A phenylalanine on a β-strand of the Bifidobacterium antitoxin HicB marks the site studied here, next to a helix carrying both aliphatic and charged side chains. The binder is a 63-residue minibinder. All structures are computed, and so is every judgment of whether a replacement strengthens or weakens binding.

Target sequence: MADESDRYVYRIHWSNDDDGFVATVAELPGLRFIARSSVDALSGLRVLAAERVAAMRSKGQDVPEPFEDRHYSGHIMVRVPPEVHRRLTIEAAEQGVSLNRLVQSRLS

Starting binder: SPEDLEMIRFFKENFGALEELLDTPEGRAALAKLGIEPDGSPTPKAFQENLPKLEALAEELKA

Computed backbone of the complex, before any changes:
């Protein structure tokens, strides 16, 4: 019974607005469980995630692959506003590096 | 906490029925009146305040 949701990315944080701990899961955006303790928030969210995955399967929907299992080539493509493209191009020239190298250095 | 465990049990036992309601605007509106948002569980306070209605709804959906 190893379910994909067992290996999803879970996060827990305190929320003043909800007066409780909020658990979230990256692979199922929008899904939340709120509890008085962090342990219970996680436990509740794991139940919801498993049930959501089961429901997705019953509807013939694709179940998200855990982020840890995916392939990452390191190649990404982004579209930026023309003024951002210009600024980064000038800055790269001023620093004597390629645009790609400048962008890589700015991504922490 | 006992309140947290009660809420976890409620969703574990009733999620399938609740999921059907979340698939429609009418169902989402009905659940919102009871403190259940489309994005998951209610707050613990809202759950406790609406528990009798939530249990009645769950029983009706299982029929």
């Amino acid at each position: 019974m190893a379910d994909e949701s067992d290996r999803y990315v879970y996060r827990i944080h305190w929320s003043n607005d909800d007066d409780g701990f909020v658990a979230t899961v990256a692979e199922l955006p929008g899904l939340r469980f709120i509890a008085r303790s962090s342990v219970d928030a996680l436990s509740g969210l794991r139940v919801l995630a498993a049930e959501r995955v089961a429901a997705m399967r019953s509807k013939g929907q694709d179940v998200p692959e855990p982020f840890e299992d995916r392939h990452y080539s390191g190649h990404i493509m982004v579209r930026v506003p023309p003024e951002v493209h210009r600024r980064l191009t000038i800055e790269a020239a001023e620093q004597g590096v390629s645009l790609n190298r400048l962008v890589q250095s700015r991504l922490s | 906490s006992p309140e947290d465990l009660e809420m976890i049990r409620f969703f574990k036992e009733n999620f399938g029925a609740l999921e059907e309601l979340l698939d429609t605007p009418e169902g989402r509106a009905a659940l919102a009146k009871l403190g259940i948002e489309p994005d998951g569980s209610p707050t613990p306070k809202a759950f406790q305040e609406n528990l009798p209605k939530l249990e009645a709804l769950a029983e009706e959906l299982k029929a």

In the starting model, binder helix 1 runs from the target's D40 past that phenylalanine, F33, and L48 toward K59. Each mutant is built on the running best and compared with it.

## Mutant 1: M7Q

If M7Q is made, binding to the target is likely to be far poorer. In the starting design, binder M7 lies against target F33 from helix 1, whereas the mutant has no reliable pose. Glutamine is about as long as methionine, but its polar amide is probably a poor partner for an aromatic face.

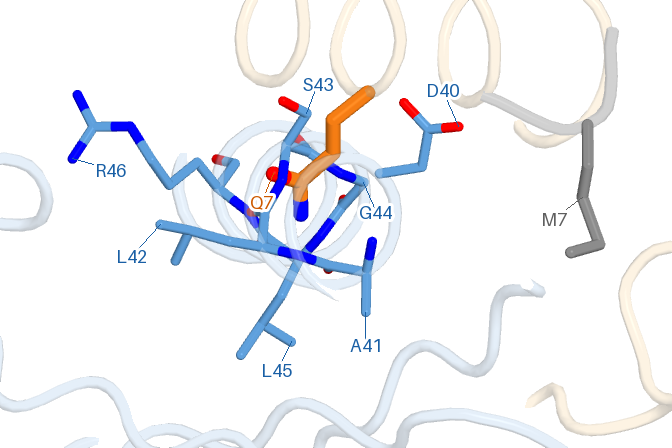
M7Q laid onto the earlier pose near target D40, S43 and G44, with the old side chain gray, the new one orange and target residues blue. Throughout, dashed lines are the polar contacts of just the one model drawn; the text counts only contacts that most of the models share.

## Mutant 2: G40Q/T43Y

The G40Q/T43Y form of the binder is predicted to grip the target much less tightly. Both positions lie in a binder loop, where G40 grazes target L48 and T43 makes no lasting contact. The mutant cannot be placed with confidence. Losing glycine's flexibility or adding bulk could distort the loop, but the two replacements cannot be separated.

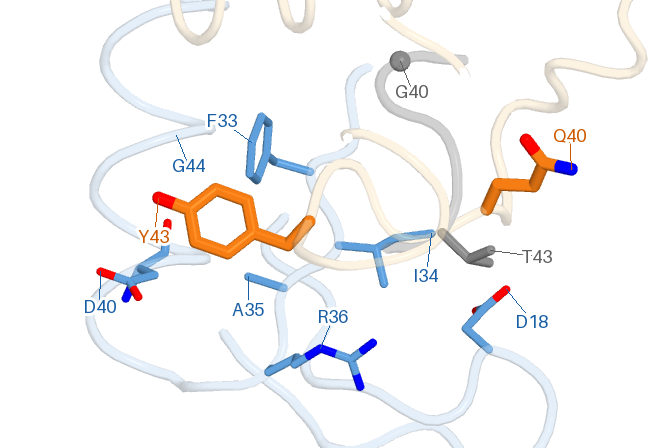
G40Q/T43Y laid onto the earlier pose near target D18, F33 and I34.

## Mutant 3: S41W/T43I

The S41W/T43I variant is expected to lose much of its affinity. Binder S41, in the same loop, only brushes target R32 and L48, and T43 has no regular partner. Both new side chains are larger and more hydrophobic, yet no dependable complex forms in the model. This pair alone does not show which is responsible.

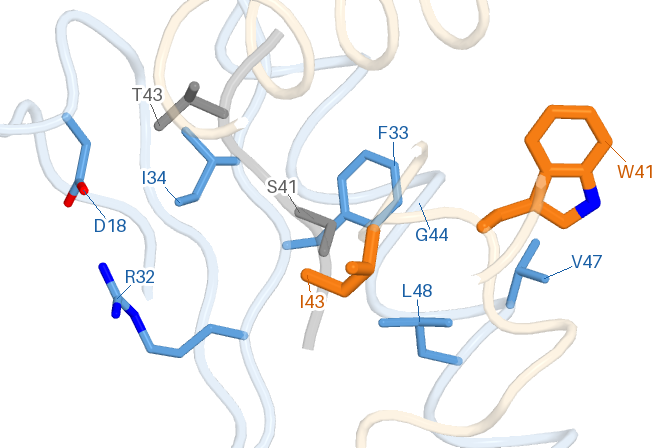
S41W/T43I laid onto the earlier pose near target R32, F33 and L48.

## Mutant 4: D4H

With D4H, modelled binding weakens sharply. Binder D4, early in helix 1, rests against target A35 and D40 and hydrogen-bonds to the backbone of R36. Histidine removes the like-charge pairing with D40, but leaves the pose uncertain. The compact carboxylate's backbone bond may be worth more than the repulsion costs.

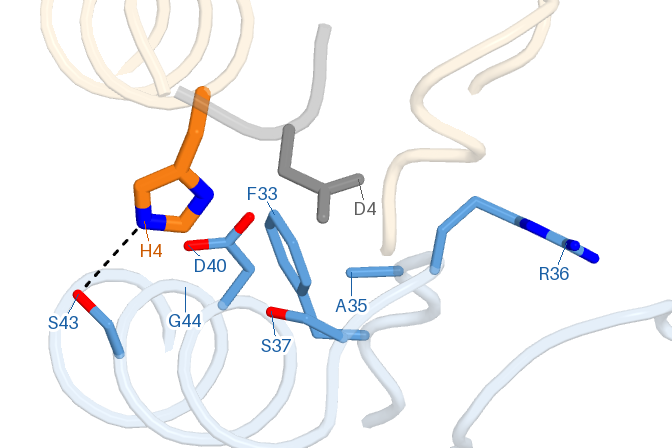
D4H beside target A35, R36 and D40.

## Mutant 5: S41W

If S41W is made alone, binding is likely to be much poorer. The serine's light contacts with target R32 and L48 give way to a mutant with no credible placement. Tryptophan is therefore enough to cause a loss like that of S41W/T43I, perhaps because the loop has no room for an indole ring.

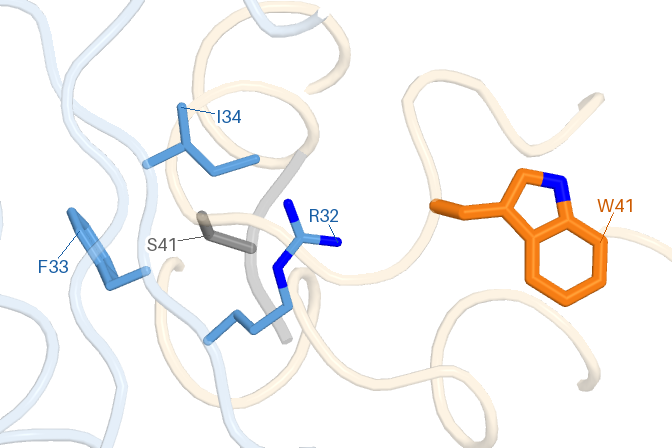
S41W laid onto the earlier pose near target R32, F33 and I34.

## Mutant 6: F11M/E37R

The F11M/E37R form is predicted to grip the target more tightly, and it becomes the running best. In binder helix 1, F11 sits against target L48, while M11 lightly touches F33, V47, L48 and E51. In the loop, E37 has no consistent contact, and R37 comes close to the like-charged target R32. These contacts do not readily explain the gain, and neither replacement can be credited alone.

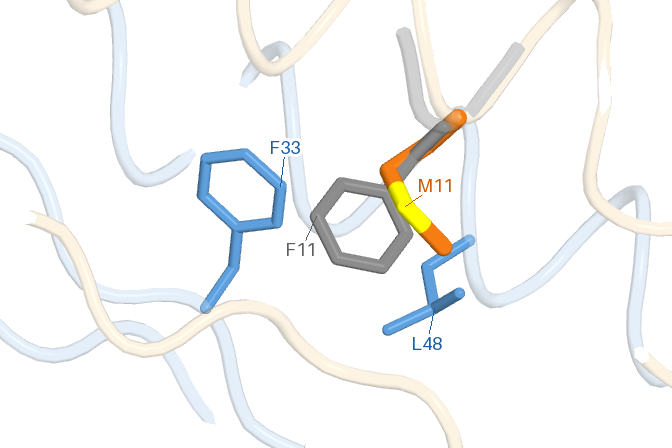
F11M beside target F33 and L48.

## Mutant 7: R37V

The R37V variant is expected to lose a great deal of affinity. Valine removes the positive charge that binder R37 holds near target R32, yet the complex is no longer well defined. The arginine's reach or charge may supply something that a short, branched side chain cannot.

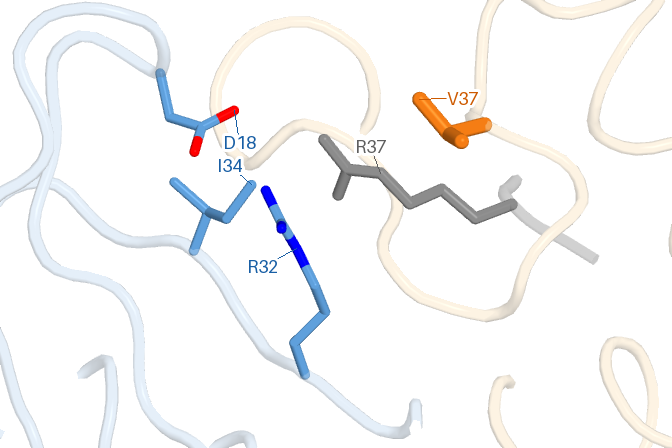
R37V laid onto the earlier pose near target D18, R32 and I34.

## Mutant 8: R37N

With R37N, computed binding weakens greatly. Asparagine keeps this loop position polar and also removes the like charge near target R32, but it yields no trustworthy pose. Since valine fares similarly, polarity alone seems insufficient, and length or positive charge probably matters.

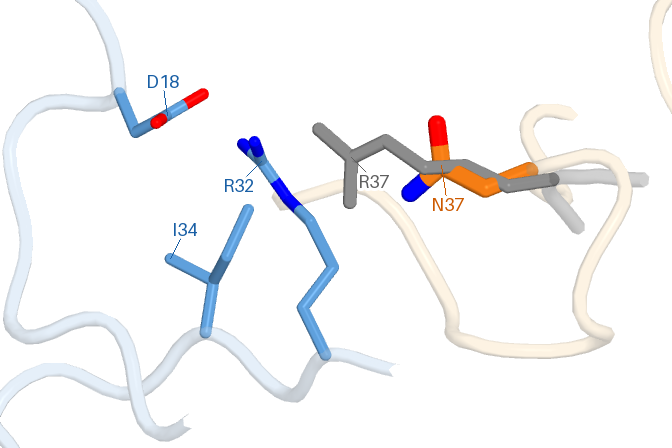
R37N laid onto the earlier pose near target D18, R32 and I34.

## Mutant 9: F15E

If F15E is made, binding is likely to be far poorer. Binder F15 in helix 1 lies against target L48 and E51, and the mutant finds no settled position. Glutamate probably gives up nonpolar cover for the leucine while bringing a negative charge close to E51.

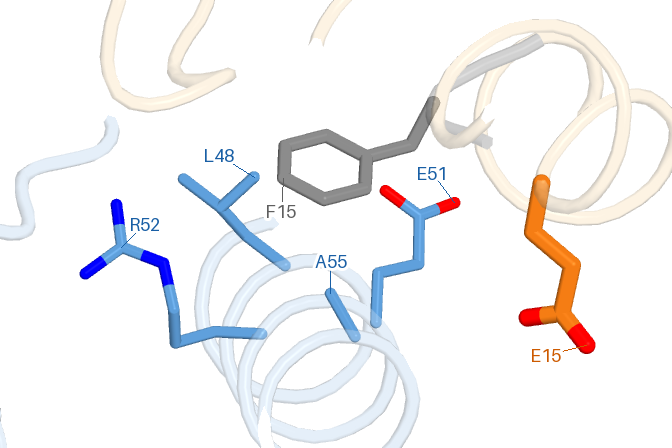
F15E beside target L48, E51, R52 and A55.

## Mutant 10: E19D

The E19D form is predicted to grip the target more tightly and takes over as the running best. Like the glutamate, D19 in binder helix 1 contacts target A55 and forms a salt bridge with K59. Elsewhere, binder R37 gains a hydrogen bond to the backbone of target G30. The shorter acid may let the binder settle a little differently, although its own contacts do not account for the gain.

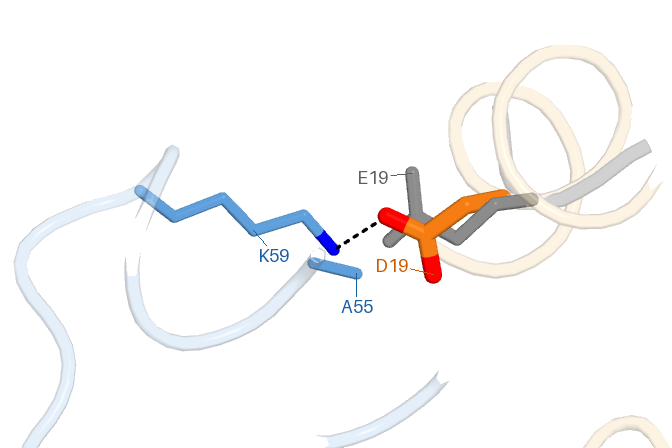
E19D beside target A55 and K59.

## Mutant 11: D23A/D39Y

The D23A/D39Y variant is expected to lose much of its affinity. In the running best, binder D23 in helix 1 pairs with target K59. Binder D39, in the loop, lies against target G30 and L31 and hydrogen-bonds to R52 through its backbone. The mutant has no reliable pose. The cause could be the loss of either acid near these basic residues, or the bulk of tyrosine.

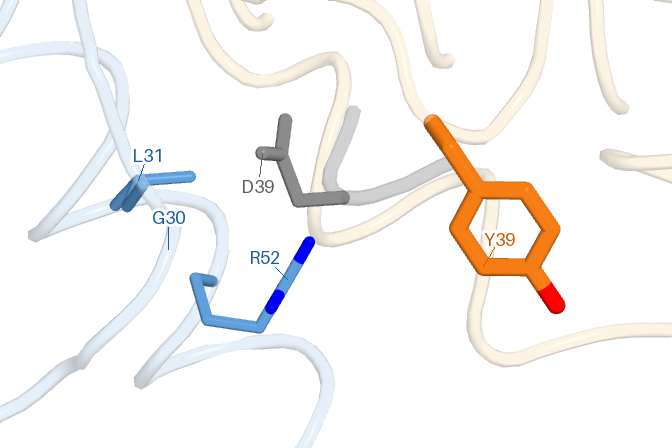
D39Y laid onto the earlier pose near target G30, L31 and R52.

## Mutant 12: M11Y

With M11Y, predicted binding weakens. Binder M11 only skims target L48 and E51 in the running best, whereas Y11 presses against F33 and L48. Binder D4 adds contacts with target R36 and S37, and M7 with A35. However, binder D19 leaves target A55, and R37 loses both its bond to G30 and its contact with R32. The rigid ring may shift the binder, so that closer local packing comes at a cost elsewhere.

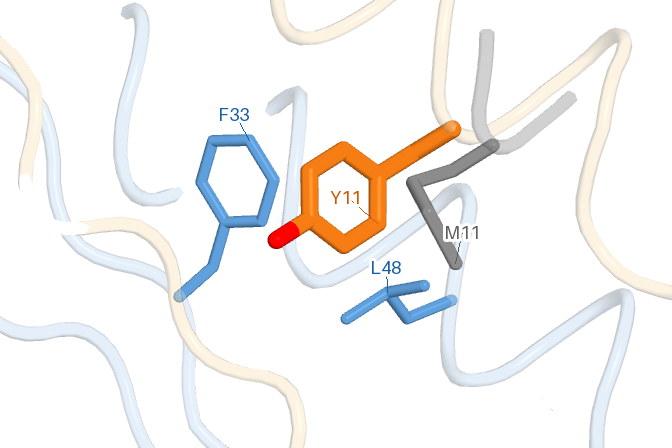
M11Y beside target F33 and L48.

## Mutant 13: D39N/S41M

If D39N/S41M is made, binding is likely to be far poorer. Binder N39 keeps the aspartate's contact with target G30 but loses L31 and R52. Binder S41 rests on target R32 and hydrogen-bonds to its backbone, while M41 packs against F33. Both new residues form backbone-to-backbone bonds with R32.

Binder E3 and D4 gain contacts around target R36, but D19 loses target A55, and R37 loses G30 and R32. The loop appears to rearrange, and either the missing charge or the larger side chain could be at fault.

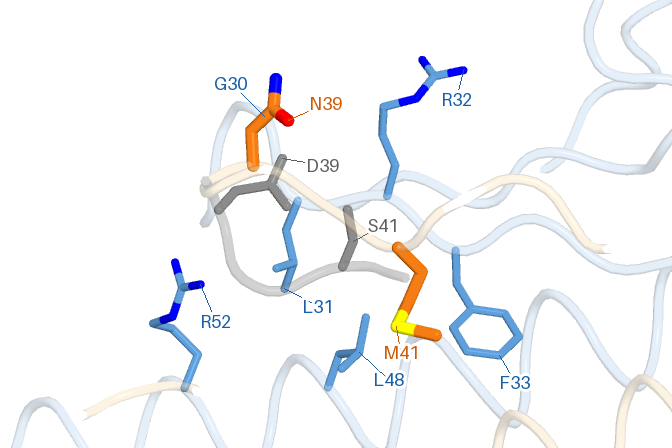
D39N/S41M beside target G30, L31, R32, F33 and R52.

## Mutant 14: D23E/S41E

The D23E/S41E form is predicted to grip the target much less tightly. Binder D23 forms a salt bridge with target K59, and S41 bonds to the backbone of target R32. Glutamate could in principle pair with either basic residue, but no convincing pose emerges. Every mutant that enlarges position 41 has lost ground, which suggests crowding there, though D23E may contribute.

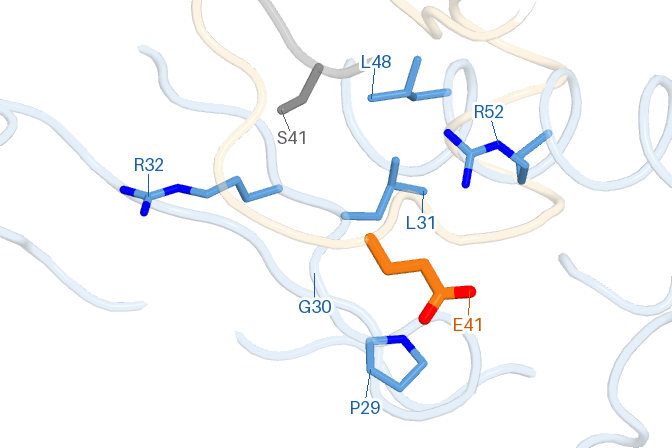
S41E laid onto the earlier pose near target L31, R32, L48 and R52.

## Mutant 15: F15R

The F15R variant is expected to suffer a large loss of affinity. Binder F15 now lies against target L48, E51 and R52. Arginine might pair with E51, but it would also approach R52, and the mutant cannot be positioned reliably. With both charges disfavored, this position probably needs a nonpolar surface.

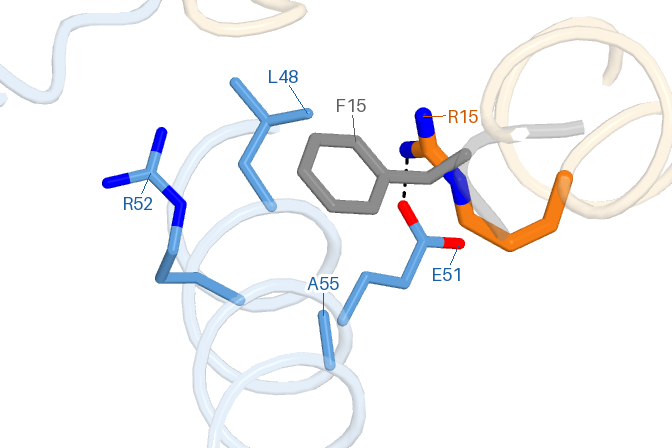
F15R beside target L48, E51, R52 and A55.

## Mutant 16: P42I

With P42I, modelled binding improves, and this mutant becomes the running best. In the binder loop, P42 packs against target F33, while I42 only grazes I34. Binder E3 gains a salt bridge with target R36, and D4 adds contact with R36 and a hydrogen bond to the backbone of S37. Binder D19 and D23 lose their salt bridges with target K59, and D19 also leaves A55.

Removing proline may free the loop to seat differently. The new E3 and D4 contacts cannot be the whole explanation, since they also appear with D39N/S41M.

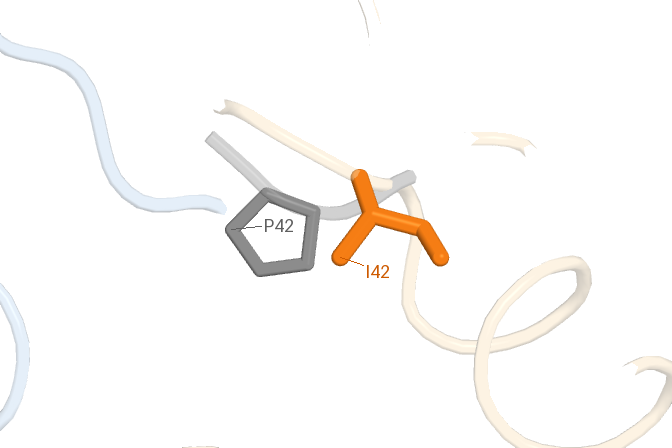
P42I with the old binder laid onto the new pose, where no target residue is close enough to be drawn.

## The final design

The best design overall carries F11M/E19D/E37R/P42I. It is predicted to bind far better than the starting design, with a confidently modelled interface.

Final binder: SPEDLEMIRFMKENFGALDELLDTPEGRAALAKLGIRPDGSITPKAFQENLPKLEALAEELKA

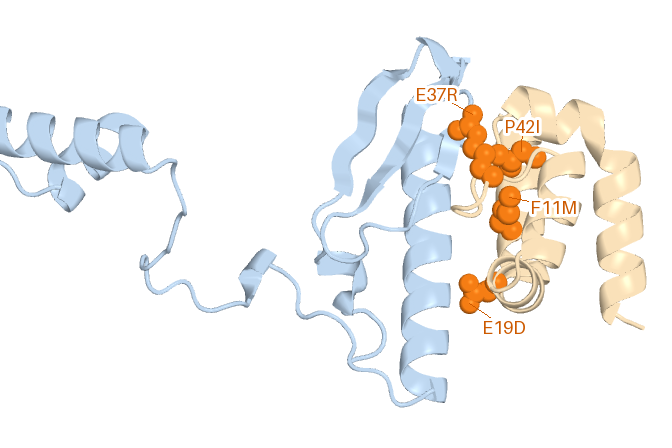
The whole final complex, with the target pale blue, the binder pale orange and side chains that differ from the start as orange spheres.

The predictions favor a nonpolar core along binder helix 1. M7 and I8 cover target F33, with I8 also reaching S43, G44 and V47, while F15 lies against target L48, E51 and R52. Glutamine at binder position 7 and a charge of either sign at 15 are best avoided. At 11, flexible methionine is preferred to tyrosine, despite making little direct contact.

Around this core, the predictions favor acids facing the target's arginines: binder E3 with R36, D19 with R52 and D39 with R32. The salt bridges to target K59 appear dispensable. Aspartate is preferred to glutamate at binder position 19, and to histidine at 4, where it hydrogen-bonds to the backbone of target R36 and S37.

In the binder loop, the predictions favor a long, basic side chain at 37. Arginine there pairs with target D18 in the final model, and valine and asparagine are poor substitutes. Position 41, against target R32, is best kept small, and isoleucine is preferred to proline at 42. Binder T43 rests on target D18, and P44 on I34, A35 and R36. Added bulk at binder positions 39, 40 and 43 calls for caution, although it was tested only in combination.